Binder design against a large ribosomal subunit protein bL25 beta domain-containing protein from Chloroflexota

Target sequence: MSMRERLNVKVPLRFVGEAPGVKVEGGVLLHLLDALEIECEAGDIPEYIEVDVSPLTEIDALLHAEDVPLPEKFTLITDPKEGVAKVAATRAEIAEEAEEAAAAAPEEQATQGTQETAGE

Starting binder sequence: RSRRERRRERQRRFLERLERRRAAAETEAERLALEGMHLLASGDDQERGWRNLREYARRPGEVSPERRAEVLDLGLEYFSDEPVAVFERQAQ

All structures were predicted, and every verdict on binding was computed from their interfaces rather than measured.

Round 1 introduced E47→K, Y78→F and D81→L into the starting binder. The variant ranked far worse, and its position on the target could not be predicted reliably. Binder E47 had formed a salt bridge with target R14, which lysine would be expected to repel. In the binder's fourth and fifth helices, Y78 had rested against target V28 and T90, and D81 against target L30. The starting design was kept.

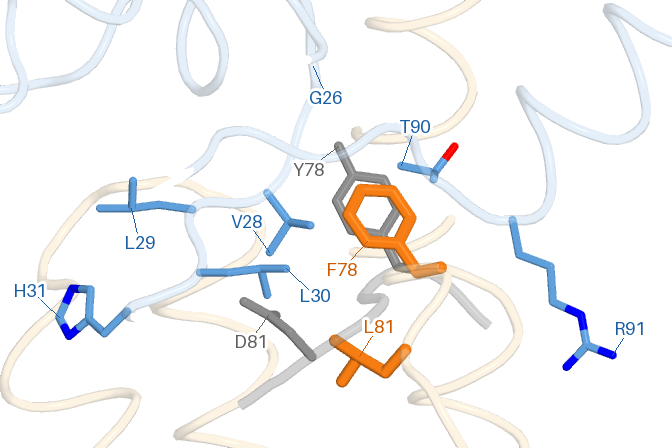
Y78→F and D81→L near target V28, L30 and T90, with old side chains in gray, new ones in orange and target residues in blue. Dashes in these pictures mark polar contacts in a single prediction; only those that persist from model to model count as bonds in the text.

Round 2 applied R3→N, S80→W and D81→N, and the modelled interface improved. The small loop serine had only grazed the target, whereas W80 lay against target L30, T90, R91 and I94 and hydrogen-bonded to the A89 backbone. That added burial plausibly outweighed the losses: binder position 3 gave up its salt bridge to target E97, and position 81 its contact with target L30. This became the best design so far.

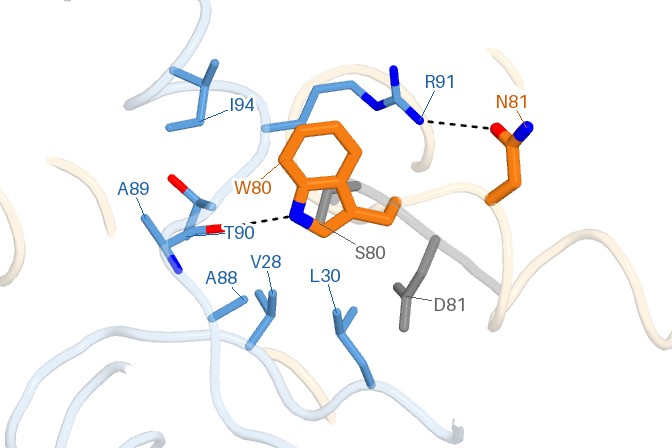
S80→W and D81→N beside target L30, A89, T90, R91 and I94.

Round 3 combined R10→K, Y78→R and F79→Y, which the calculation strongly disfavored. No dependable pose emerged. R10, in the binder's first helix, had formed salt bridges with target E93 and E96, while binder Y78 and F79 both covered target V28. More polar side chains may have suited that valine poorly, though the shorter lysine could also have contributed. The mutations were dropped.

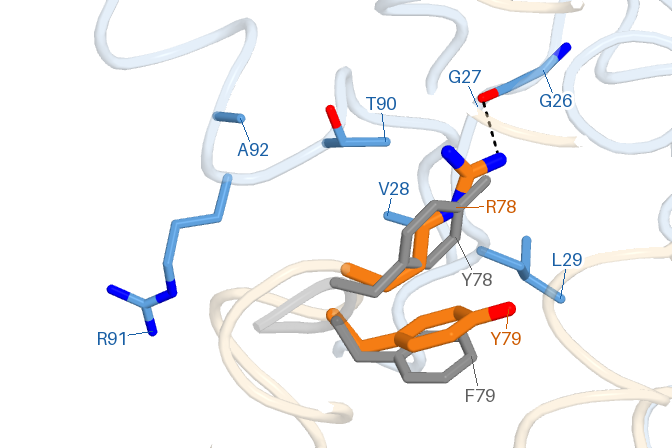
Y78→R and F79→Y near target V28, T90 and R91.

In round 4, Q11→R, S42→A and Y78→F were predicted to impair binding severely, and none was kept. Binder R11 retained the hydrogen bond to the target V22 backbone and added contacts with K23, but left G26. Binder F78 still met target T90 and R91 but lost V28, and position 42 stayed marginal. Losing V28 or placing arginine beside a lysine may have hurt, although these modest changes did not clearly explain so large a drop.

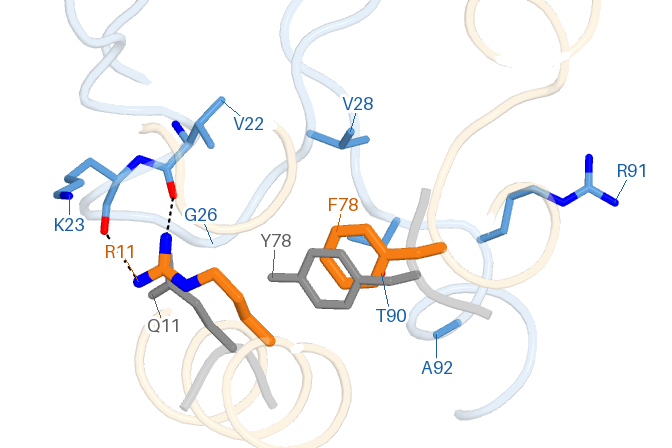
Y78→F and Q11→R with target V22, K23, G26, V28 and T90.

With N3→R and P60→V, round 5 ranked better and supplied the new best design so far. The restored arginine in the binder's first helix regained its salt bridge with target E97, a natural match for that acidic helix. Binder position 60 had no steady target contact either way, but an indirect effect could not be excluded. The gain came even though binder E47 lost its salt bridge with target R14.

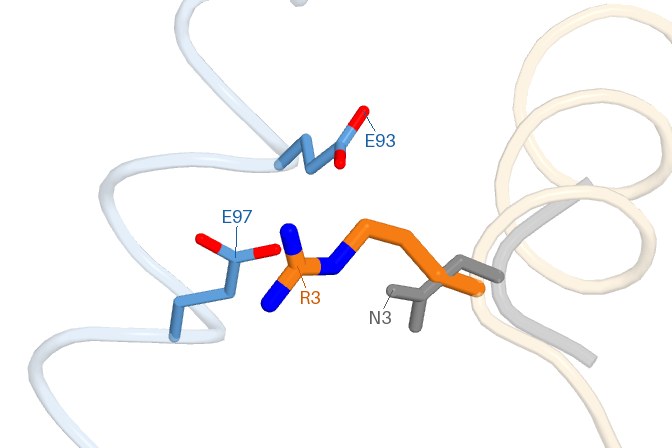
N3→R facing target E93 and E97.

Round 6 brought in R3→Y, R7→Q and E77→D. The calculation heavily disfavored the variant, which had no trustworthy pose and was set aside. Binder R3 and R7 had paired with target E97 and E93, so removing both charges probably reduced the attraction to that helix. Binder E77 had bonded to target A92 backbone to backbone, which aspartate could in principle also do.

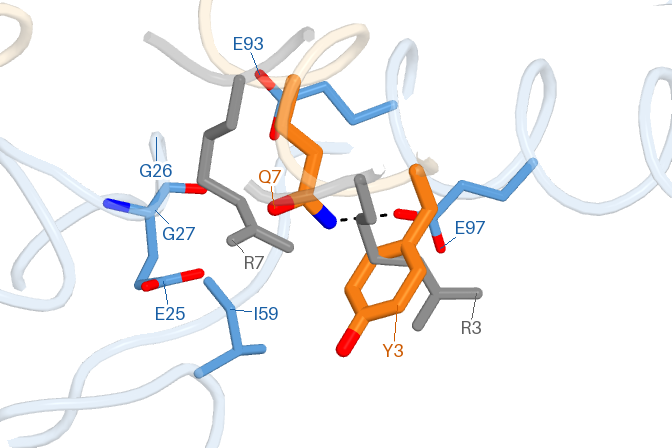
R7→Q and R3→Y near target E25, G26, E93 and E97.

The mutations of round 7, Q11→R, D44→V and W80→D, were predicted to destabilize the complex greatly and were discarded. The binder's placement became uncertain. Aspartate could hardly have replaced the broad nonpolar contact of binder W80 with target L30 and I94, and valine could not keep the salt bridge from binder D44 to target K23. Binder Q11 had hydrogen-bonded to the target V22 backbone.

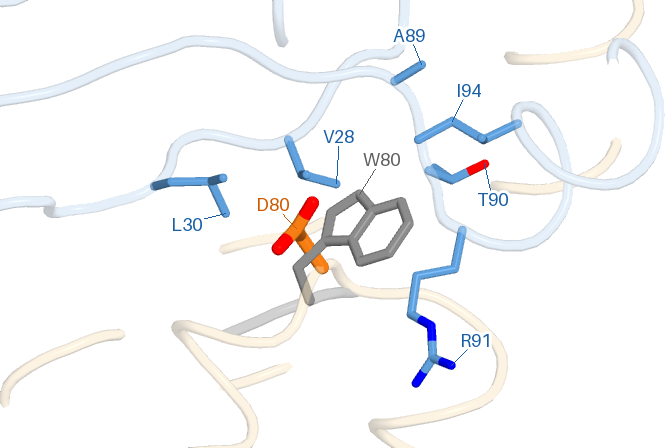
W80→D beside target L30, T90, R91 and I94.

Round 8 tested E47→L, F79→M and V84→T and ranked far worse, leaving the best design so far unchanged. The prediction gave no reliable arrangement. Binder E47 had only brushed target R14, and V84 had no steady contact. Suspicion therefore fell on binder F79, whose rigid ring may have fitted target V28 better than flexible methionine, though effects on the binder's own fold were also possible.

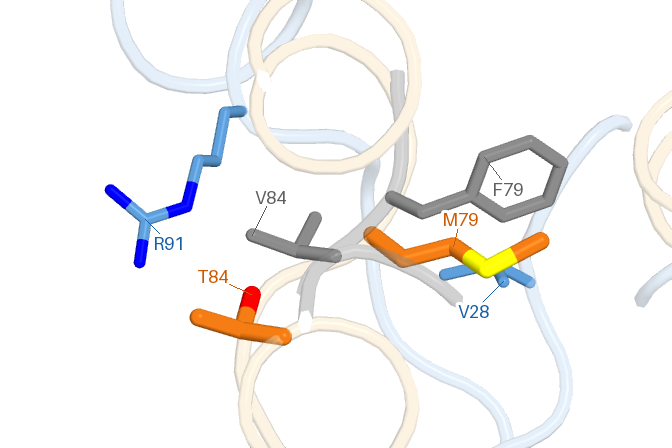
F79→M and V84→T with target V28 and R91.

Round 9 paired R3→Y with G43→H. The modelled interface deteriorated sharply, with no credible pose, and both were rejected. Tyrosine removed the charge facing target E97, but a neutral residue there had been tolerated in round 2. Binder G43 sat in a loop just within reach of target E18 and V22, where histidine may have been too bulky or strained the turn.

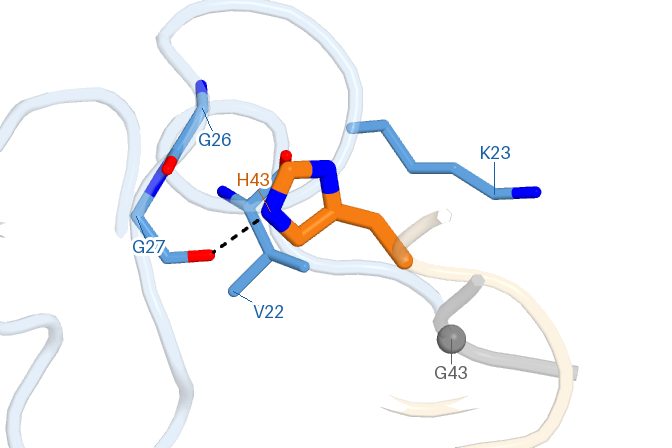
G43→H near target V22, K23 and G26.

In round 10, D44→V and Q46→M were disfavored by the calculation and were not carried forward. M46, in the binder's third helix, lay against target L29 as glutamine had. Binder V44 lost the salt bridge with target K23 and made only a glancing contact with E18, which was the likelier source of the decline.

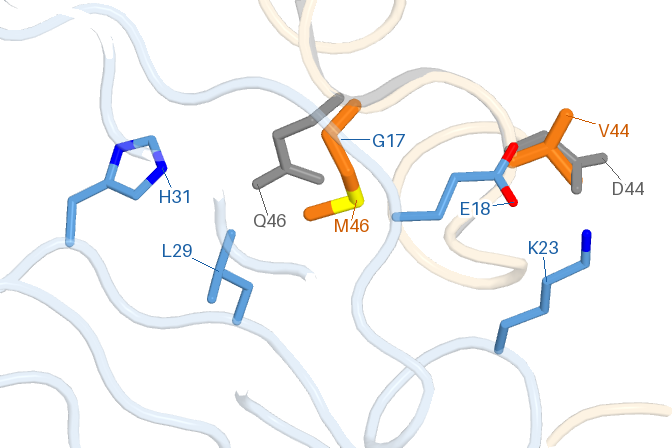
Q46→M and D44→V with target E18, K23, L29 and H31.

Round 11 made the mutations E77→Q, Y78→E and W80→F. Binding was predicted to suffer greatly, and the binder could not be placed with confidence. Glutamate at binder position 78 replaced an aromatic ring with a charge next to target V28, probably a poor match. Phenylalanine also offered less surface than binder W80, while the bond from binder E77 to target A92 had involved only backbone. None was retained.

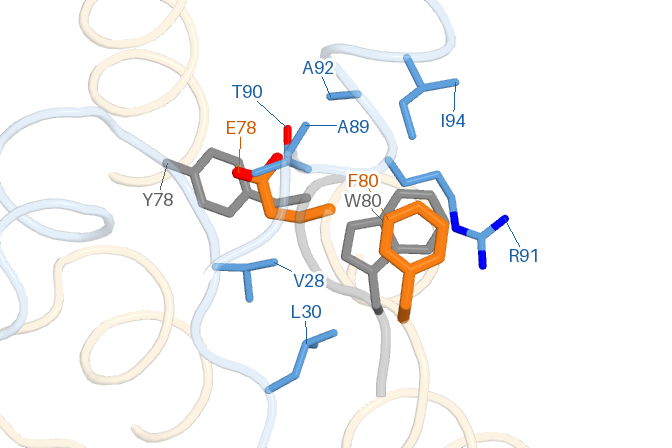
W80→F and Y78→E near target V28, L30, T90 and I94.

W80→S, N81→D and P83→A made up round 12, which ranked worse and was dropped. The pose shifted, and binder S80 merely skimmed the surface that tryptophan had covered, while A83 just reached target L30. Binder D81 gained a salt bridge with target R91, and the first helix traded some contacts for others. These gains apparently did not make up for the lost nonpolar packing.

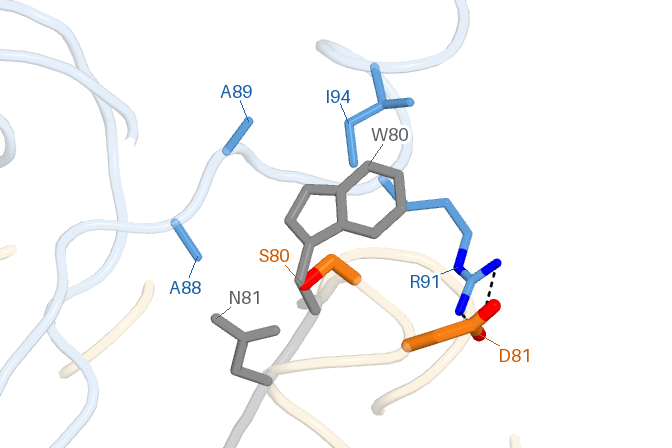
W80→S and N81→D near target A89, R91 and I94, with the old binder laid onto the new pose.

Round 13 tried G43→P, E77→K and E82→D. The calculation disfavored this set by a wide margin and settled on no firm pose, so it was abandoned. Proline may have distorted the binder loop near target V22. Binder K77 reversed a charge close to target R91, and D82 kept the negative charge that had sat near target D34.

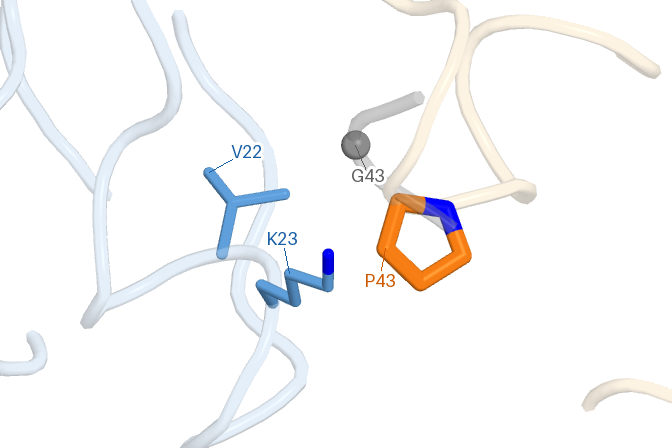
G43→P beside target V22 and K23.

After R10→N, Q11→V and E82→H in round 14, the modelled interface deteriorated badly and the pose was unresolved. Asparagine lacked the reach and charge with which binder R10 had engaged target E93 and E96. Valine could not supply the side-chain hydrogen bond from binder Q11 to the target V22 backbone. Any relief from removing the binder's charge near target D34 seemed insufficient, and the variant was discarded.

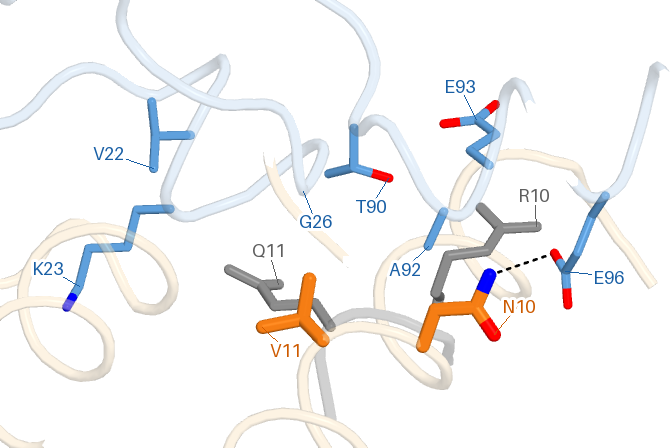
R10→N and Q11→V with target V22, G26, E93 and E96.

Round 15 combined G75→A, W80→S and P83→F, which together were predicted to stabilize the complex. Binder S80 again made only light contact, but F83, in the fifth helix, now lay against target V28 and L30. The pose shifted: binder R3 and R6 gained salt bridges on the target's acidic helix, while R4 left target E25. The contrast with round 12 suggested that the new ring compensated for losing tryptophan, although position 81 and the noncontacting A75 also differed. This became the best design so far.

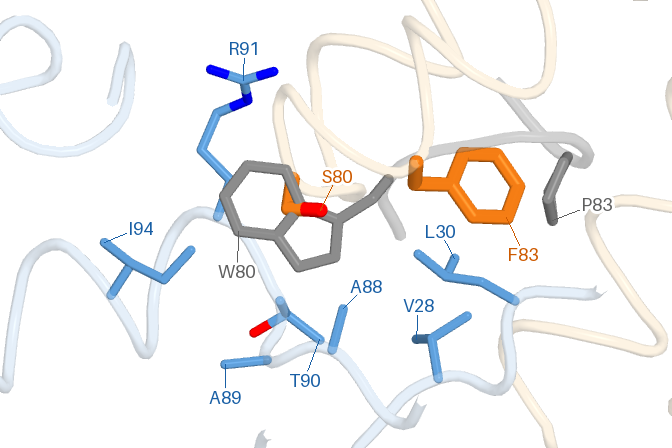
W80→S and P83→F beside target V28, L30, T90 and I94.

Round 16 introduced R3→L, N81→S and V86→S and ranked far worse, with no convincing pose. Binder R3 had by then been pairing with target E93, E96 and E100, which leucine could not do. Serine may also have been too short to keep the hydrogen bond from binder N81 to target R91, whereas binder V86 had been peripheral. The round 15 design was kept.

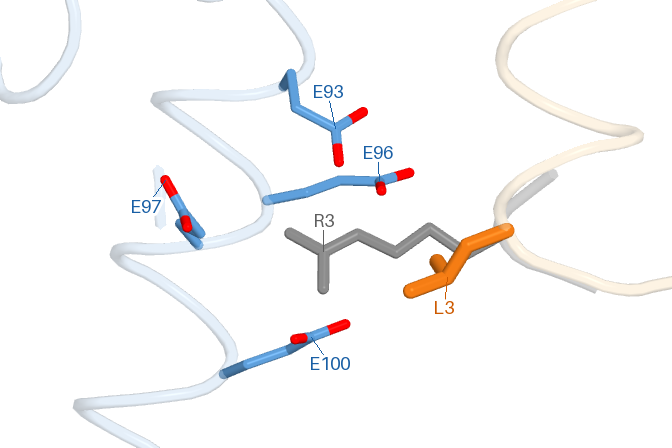
R3→L near target E93, E96, E97 and E100, with the variant laid onto the earlier design's pose.

In round 17, R7→G, F79→V and E82→D were predicted to impair binding heavily and were rejected. No reliable complex was obtained. Glycine removed the hydrogen bonds from binder R7 to the target V24 and E25 backbone and may have loosened the helix. The shorter V79 and D82 might also have fallen short of target V28 and of the salt bridge with target K86, respectively.

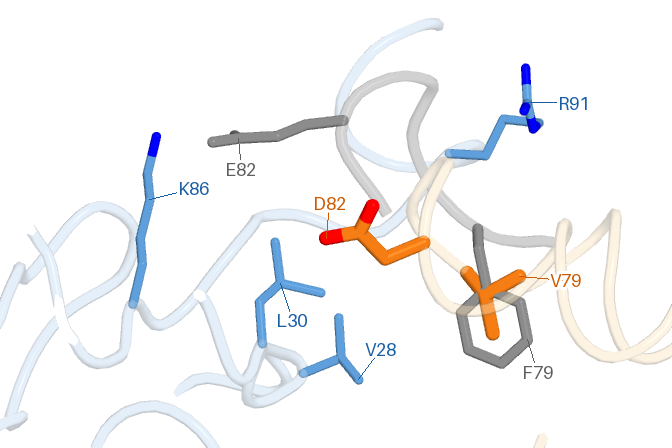
F79→V and E82→D with target V28, L30, K86 and R91.

Round 18 applied A75→L and N81→D, and the modelled interface deteriorated. Binder D81 turned a hydrogen bond with target R91 into a salt bridge, binder Q90 gained a hydrogen bond to the target H31 backbone, and position 75 stayed out of contact. The contacts did not explain the decline, and neither mutation was kept.

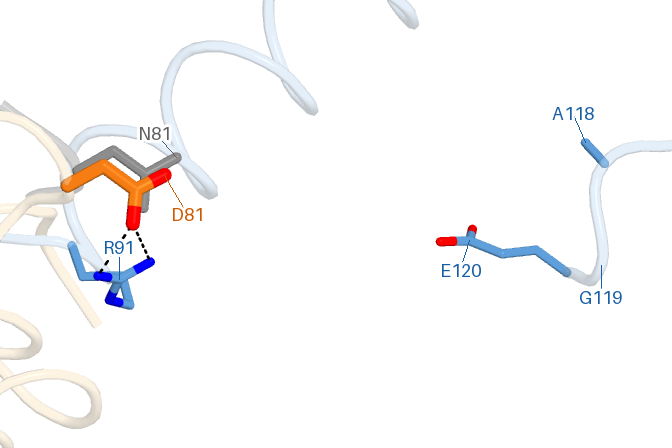
N81→D with target R91, A118, G119 and E120.

The best design overall came from round 15. It ranked far better than the start, had a confidently predicted interface, and differed by P60→V, G75→A, D81→N and P83→F.

Final binder sequence: RSRRERRRERQRRFLERLERRRAAAETEAERLALEGMHLLASGDDQERGWRNLREYARRVGEVSPERRAEVLDLALEYFSNEFVAVFERQAQ

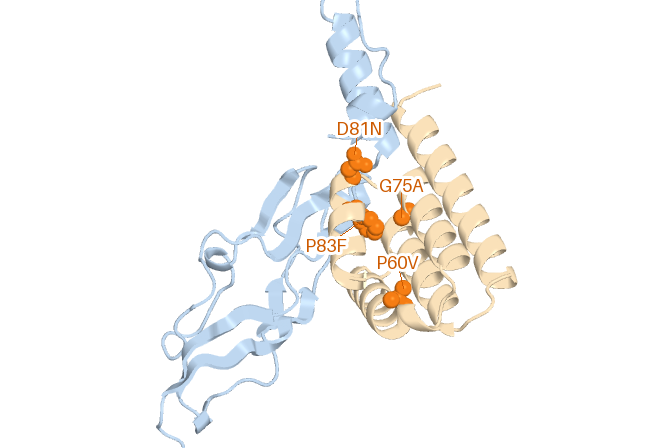
The final complex, with the target in pale blue, the binder in pale orange and side chains that differ from the start as orange spheres.

The predictions favored aromatic cover for the target's nonpolar patch at V28 and L30, supplied by binder F79 and F83, or earlier with help from W80. Binder Y78 met target T90, and the backbones of binder residues 76, 78 and 79 bonded to target R91. Binder Q46 and W50 extended the interface over target L29 to H31. Long, positive side chains were favored opposite target E93, E96 and E100, supplied by binder R3, R6 and R10. Binder R7 bonded to the target V24 and E25 backbone, N81 to target R91, and E82 paired with target K86.

Every variant that replaced binder R7, R10, Q11, G43, D44, Y78 or F79 was disfavored, as were both returns to aspartate at position 81 despite its salt bridge. Because mutations always came in groups, these were cautions rather than isolated effects. On balance, the predictions argued against removing charge opposite the acidic helix, crowding the glycine loop, or giving up an aromatic contact without supplying another.